# Nanobody substitutions against a helical face of CutC

The target was the copper homeostasis protein CutC from an unclassified Mesoplasma, and the sequence used may represent a single domain. The site was a helical surface that combined aromatic and aliphatic side chains with several lysines and an arginine.

Target sequence: MKLEVIATSIVDVKAISQSQADRIEYCHTMVDGGLTPKIKEVKQALLLPDHQPINVMIRPNAKSFAYSWLAYQRMKWSVYQFAKTDVNGFVLGILKKGSNEVDEKRLKKLVKIAQKQSKELVFHRAIDQVPSYSQALDTLKSLGFKTILTTGGHQAITKNFTTLDQLQKMHKVIVMAGGGVNQDNAKEVSLHVDELHVGSSVRVNGWDSSIDIEKINQIKKLIEKG

Starting nanobody (VHH): QVQLQESGGGVVGPGGSLRLACAFSGRTSSIKLMAWFRQTPGEERDFVAAIFSEGGITSYGDFVEGRFTITRDNAKNTVNLQMNFLKPEDTADYYCAAVKDLDRSDRVDYWGQGTQVTVSS

This is the structural model for those sequences.
Amino acid sequence: MKLEVIATSIVDVKAISQSQADRIEYCHTMVDGGLTPKIKEVKQALLLPDHQPINVMIRPNAKSFAYSWLAYQRMKWSVYQFAKTDVNGFVLGILKKGSNEVDEKRLKKLVKIAQKQSKELVFHRAIDQVPSYSQALDTLKSLGFKTILTTGGHQAITKNFTTLDQLQKMHKVIVMAGGGVNQDNAKEVSLHVDELHVGSSVRVNGWDSSIDIEKINQIKKLIEKG
Amino acid sequence: QVQLQESGGGVVGPGGSLRLACAFSGRTSSIKLMAWFRQTPGEERDFVAAIFSEGGITSYGDFVEGRFTITRDNAKNTVNLQMNFLKPEDTADYYCAAVKDLDRSDRVDYWGQGTQVTVSS
């Protein structure tokens, strides 16, 4: 089972590259839940030897997933610029104002830019705000999204296993579990999803501390069959 | 500083065509997005079209319905709006706009003074 780890710096990418993690999500900061990183930092990280595939967060602000006209243009510009680099793909999400349905029209234009350079697409935890997971996954599959990042609802992840099972059984996208995944629950969560995503739980002492390679490797061992 | 100067406005009959041009000068290398907006008295400015400095990426307001085409000539520092099949509803002041830094601000950095388009019989 694949394990994705959040990086917020080049130092983090270097540390993760020495671990058993399978993929990196690169974010600028986690104070606001992850924003678009600076392209110069990502380019420098891409030069490190033996780094995992890097997906880049495309999120211009933390205020809303129903972006203003200009914030949406910033998303398109970011996707265009990063698509010319060796990043593996993008993590993004756009919802319609009011309804919180997936904004297919706005996403289609971002998808077109990403597909020109064969970049993968992940819909992030905005998926947990949609009125219907089934309708959202139909839309995301038709757009060519590979993966969703989900807690499976509004509760702690270990209370959402029925929903996670239902999402996985739809076989429309890869279901990656994120939000509150740690050493204590990783094995149990892994039974209900396709991939795992971890953040602060694999750091020494929360987001302000460095990556702990051994914590990454412990989670990876737990989710592999021995 | 960036300066924007619109031209090409005028009076045309329904179904007619006009070509608006926006010349931009000054510190133009920082301009990442050029756009056209329009405004009728008492209303907020409406998005018409936008084009990035590279990549040929464009956007259009829903009311455009394929009738307008935005183009950019980086060598001449101009952005053009070809407007075809004009309707009386297209009567407005048309403003050129520029955004220099897409990763810092949620606002238009520069506006032109506008050019009037009137569609009447």

All structures and outcomes here were computed rather than measured, so the effects are plausible but unverified predictions. Residues are numbered sequentially along each chain, not by an antibody scheme.

In the starting model, the nanobody's Leu33, Phe37 and Phe47 gathered around target Trp69. CDR2 lay against the target's Gln73, Lys76, Trp77, Tyr80 and Lys84, while CDR3 met Leu70, Arg74 and Trp77. Each variant was made from, and compared with, the baseline, meaning the best design up to that point.

## The loops on either side of target Trp77

The first variant was L102D+R107L, in CDR3. Binder Leu102 had packed against target Arg74 and Trp77 and made a backbone hydrogen bond to Arg74, while Arg107 only grazed target Leu70. Predicted affinity fell sharply, and the model could not place the nanobody reliably. A carboxylate is a poor replacement for leucine against an indole ring, but R107L may also have contributed.

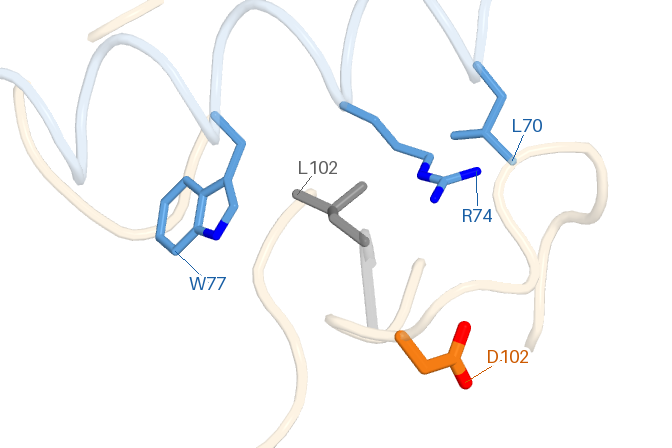
L102D is overlaid on the earlier pose near target Leu70, Arg74 and Trp77, with the old side chain gray, the new one orange and target residues blue. Dashes in these pictures mark polar contacts in a single prediction; some don't hold up in repeat predictions, and the text doesn't count them.

F52Y+G55N altered CDR2, where Phe52 had rested on target Gln73, Lys76 and Trp77 and Gly55 had brushed Tyr80. The pair was predicted to be severely damaging, with no dependable binding pose. The added hydroxyl may have lacked room, or the loop may have needed the backbone freedom of glycine.

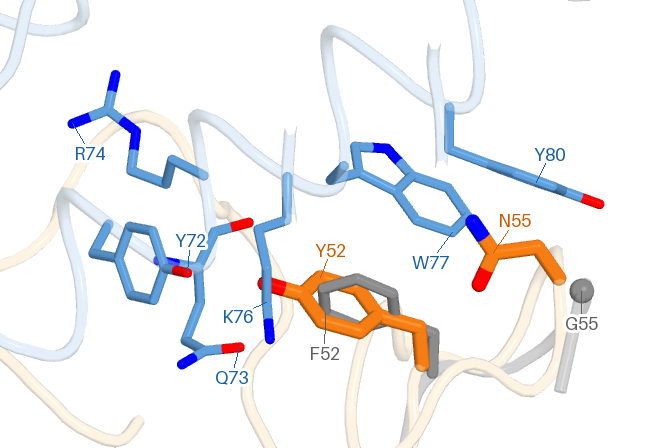
F52Y+G55N is overlaid on the earlier pose beside target Tyr72, Gln73, Arg74, Lys76, Trp77 and Tyr80.

G55Y changed only that glycine, at the edge of target Tyr80. Computed binding went down steeply, and the nanobody's position again became uncertain. This substitution was harmful by itself, suggesting that position 55 needed a glycine-like turn or had little space for a side chain.

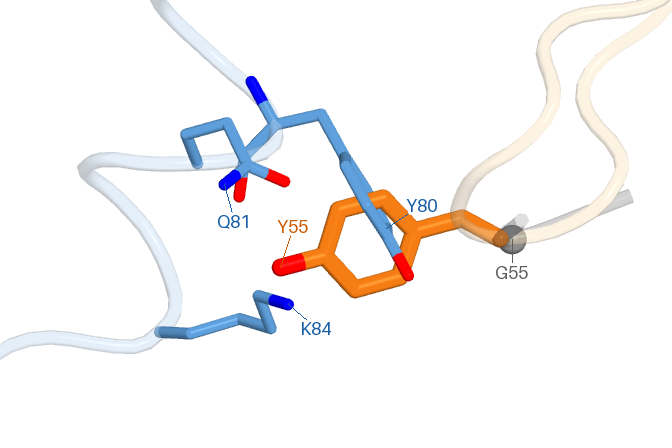
G55Y is overlaid on the earlier pose near target Tyr80, Gln81 and Lys84.

F52Y+L102F enlarged two binder residues that had both packed on target Trp77. The modelled interface deteriorated badly, leaving no trustworthy pose. Crowding around the tryptophan was a possible cause. Tyr52 had now appeared in two unfavorable variants, though neither tested it alone.

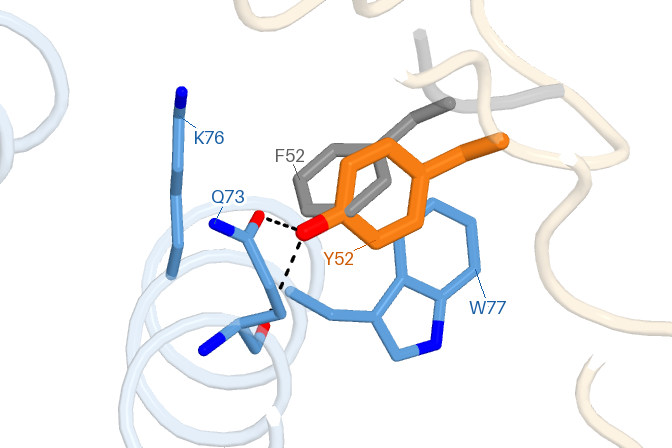
F52Y is shown with target Gln73, Lys76 and Trp77.

F52I+R104T replaced the phenylalanine lying on target Gln73, Lys76 and Trp77, along with a CDR3 arginine that skimmed target Arg74. Predicted binding was improved, and this variant became the baseline. Ile52 packed only on Trp77, and Thr104 remained peripheral. Elsewhere, binder Ile57 gained packing on Lys76, Asp103 a hydrogen bond to Trp77, and Val108 packing on Trp69. A smaller residue at 52 may have let the loops settle, while removing Arg104 may have eased repulsion from the basic site. Neither substitution could be credited separately.

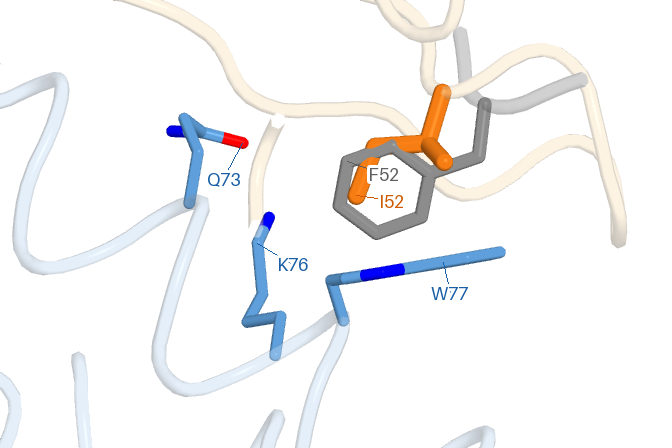
F52I is shown against target Gln73, Lys76 and Trp77.

## Polar contacts at target Arg74, Trp77 and Lys84

D103V replaced a binder aspartate that hydrogen-bonded to target Trp77 and, through its backbone, to Arg74. Predicted affinity fell. Val103 kept the backbone bond but lost the one to Trp77, and neighboring Leu102 lost its own backbone bond to Arg74. Valine can neither accept a hydrogen bond with its side chain nor complement nearby positive charge, which probably made it a poorer fit.

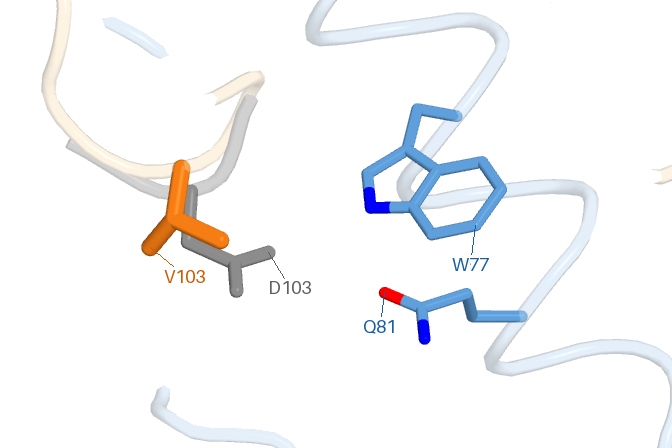
D103V is shown near target Trp77 and Gln81.

T104P put proline in place of a binder threonine that had only fleeting contact with target Arg74. It was predicted to be highly damaging, and no reliable pose emerged. Proline restricts the backbone and lacks an amide hydrogen, so it may have distorted the loop that presented Leu102 and Asp103.

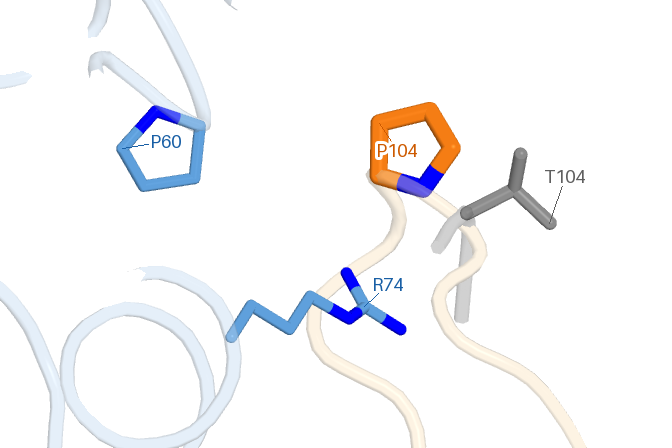
T104P is shown with target Pro60 and Arg74.

E54D shortened a CDR2 glutamate that had packed on target Trp77 and Tyr80 and formed a salt bridge with Lys84. Computed binding dropped substantially. Asp54 kept only the Trp77 contact. Binder Ser105 gained a backbone hydrogen bond to Arg74, but the Asp103–Trp77 bond and the packing of Val108 on Trp69 disappeared. The charge was the same, so the missing methylene probably left the side chain too short to reach Lys84.

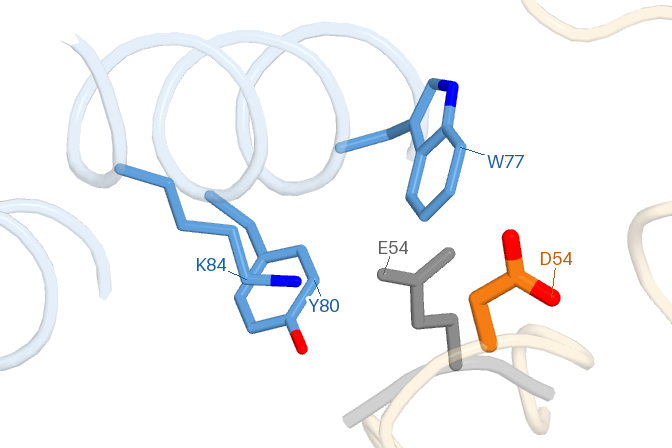
E54D is shown beside target Trp77, Tyr80 and Lys84.

## Hydrophobic packing and the loop tips

G56N+I57L changed a binder glycine with no stable target contact and an isoleucine that lay on target Lys76 and Tyr80. The pair was predicted to be advantageous and was carried forward into the baseline. Asn56 stayed clear of the target, and Leu57 packed on Tyr80 alone, so the contacts did not explain the gain. Either residue might have suited the loop's conformation better.

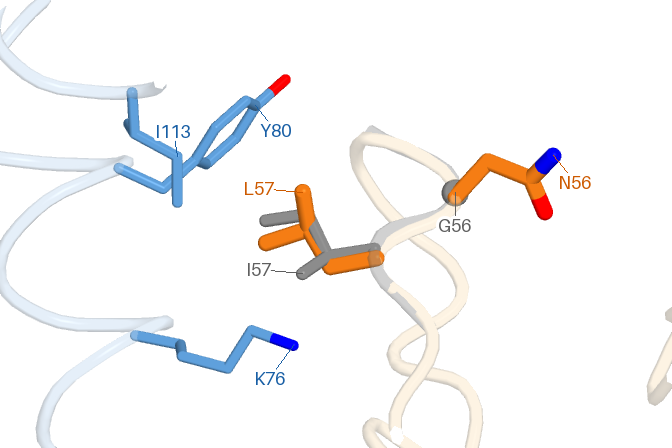
G56N+I57L is shown near target Lys76, Tyr80 and Ile113.

D103G+T104Y returned to CDR3, where Asp103 bonded to target Arg74 and Trp77 and Thr104 grazed Arg74. Predicted binding was greatly reduced. Gly103 retained only the backbone bond to Arg74, while Tyr104 made glancing contacts with target His28, Thr36, Lys38 and Arg74. Loss of the aspartate fitted the D103V result, although a looser backbone or the bulky tyrosine could also have mattered.

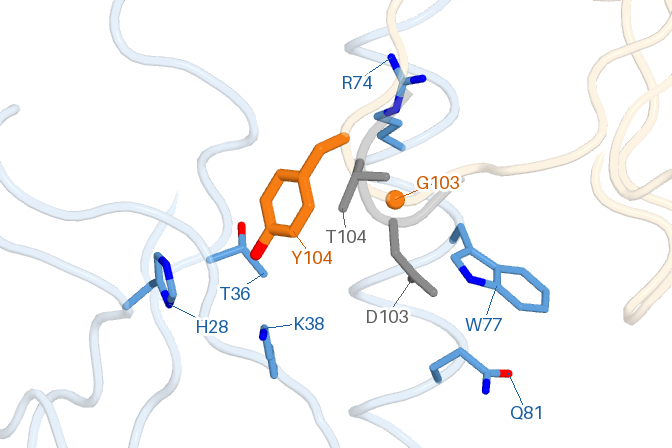
D103G+T104Y is shown among target His28, Thr36, Lys38, Arg74, Trp77 and Gln81.

L57P replaced the binder leucine resting on target Tyr80. The modelled interface deteriorated severely, and the nanobody could not be positioned with confidence. Isoleucine and leucine had both been accommodated here, so proline's shorter reach and constrained backbone were likely causes.

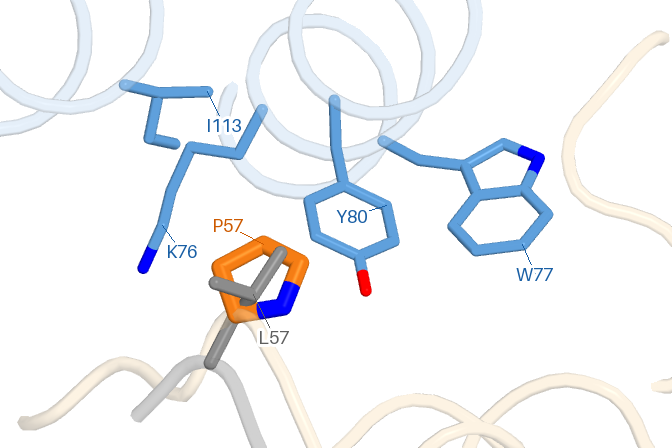
L57P is shown with target Lys76, Trp77, Tyr80 and Ile113.

I52V removed one carbon from the binder isoleucine packed against target Trp77. Predicted affinity fell a long way. Val52 still packed on Trp77, so the contacts gave no clear explanation. Valine may have underfilled a space that isoleucine and phenylalanine could both occupy.

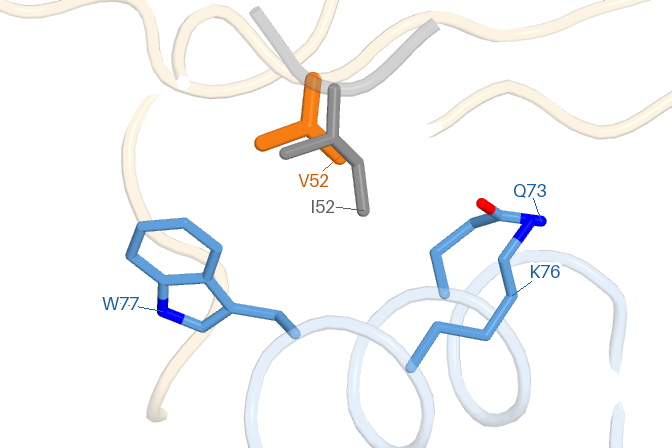
I52V is shown against target Gln73, Lys76 and Trp77.

## Around the margins of the contact surface

M34E introduced a charge in CDR1, at a methionine that had no persistent target contact. It was predicted to be tolerated, with little net change, and the baseline was kept. Glu34 also stayed off the target. The bond from binder Asp103 to Trp77 was lost, suggesting that this bond alone did not account for the aspartate's value. Position 34 usually faces a nanobody's core, so a charge there could still compromise folding.

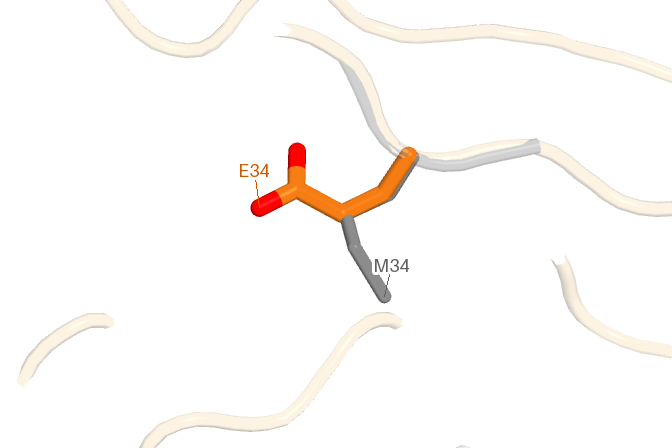
M34E is shown with no target residue close enough to be drawn.

D106Q neutralized a CDR3 aspartate that had formed a salt bridge with target Arg74 in the starting design but now only brushed Leu70. Predicted binding was essentially unchanged, and the substitution was not adopted. Gln106 lightly touched Leu70 and Arg74. With the salt bridge already gone, there was probably little to lose.

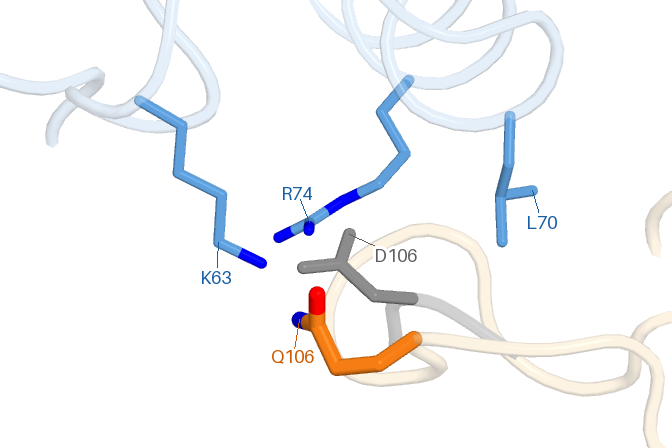
D106Q is shown near target Lys63, Leu70 and Arg74.

S53I replaced a CDR2 serine that made no lasting contact with the target. Computed binding went up, and the variant became the baseline. Ile53 did not engage the target either, but adjacent Ile52 gained packing on target Lys76. The benefit was probably indirect, with the branched side chain steadying the loop.

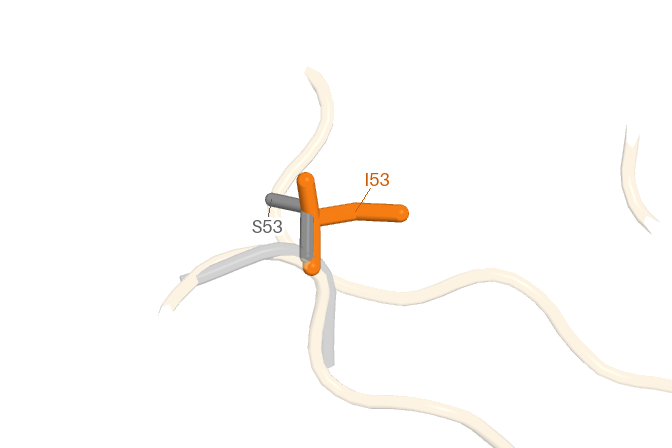
S53I is shown with no target residue near enough to be drawn.

E54S+S59R changed two CDR2 contacts. Glu54 had packed on target Trp77 and Tyr80 and paired with Lys84, while Ser59 had hydrogen-bonded to Gln73 and Lys76. Predicted affinity fell heavily, and no credible pose remained. Serine could not supply the salt bridge, and arginine would have brought bulk and positive charge beside Lys76. Either could have been responsible.

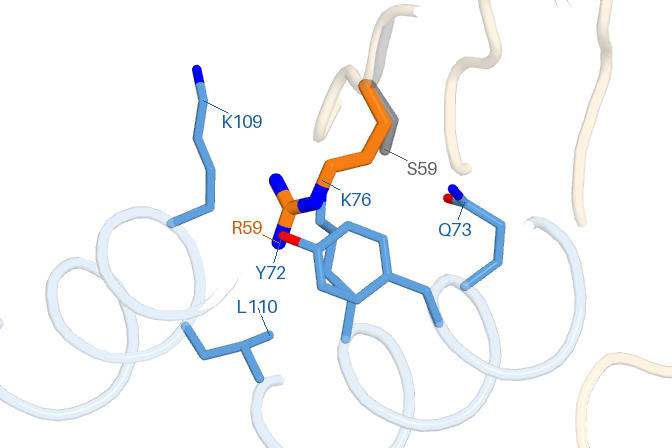
S59R is overlaid on the earlier pose near target Tyr72, Gln73, Lys76, Lys109 and Leu110.

## The interface as a whole

The best design carried F52I+S53I+G56N+I57L+R104T. Its interface was modelled with confidence, and its predicted binding was much improved over the start.

Final nanobody: QVQLQESGGGVVGPGGSLRLACAFSGRTSSIKLMAWFRQTPGEERDFVAAIIIEGNLTSYGDFVEGRFTITRDNAKNTVNLQMNFLKPEDTADYYCAAVKDLDTSDRVDYWGQGTQVTVSS

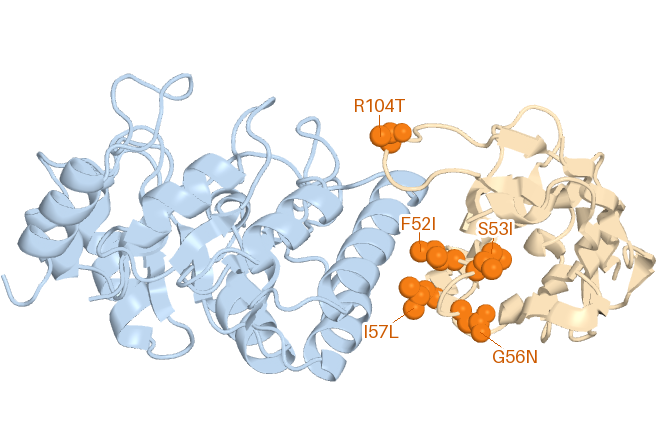
The final complex is shown with the target pale blue, the binder pale orange and the side chains that differ from the start as orange spheres.

The predictions favored hydrophobic cover for the target's exposed rings. Binder Leu33, Ala35, Phe37, Phe47 and Val108 surrounded Trp69, and Val99 lay on Leu70, although none of these positions was varied. Ile52 and Leu102 flanked Trp77, while Leu57 packed on Lys76, Tyr80 and Ile113. Mid-sized aliphatic side chains suited these three positions, and isoleucine at 53 appeared to support CDR2 indirectly.

Among polar contacts, the predictions favored a full-length glutamate at 54 to reach target Lys84 and an aspartate at 103 beside Arg74 and Trp77. Ser59 and the backbone of Thr58 supplied hydrogen bonds to Lys76, with Ser59 also reaching Gln73.

They disfavored valine at 52 or 103, aspartate at 54, tyrosine in place of Gly55, and proline at 57 or 104. Tyrosine at 52, aspartate or phenylalanine at 102, and arginine at 59 also warranted caution, though each was tested only alongside another substitution.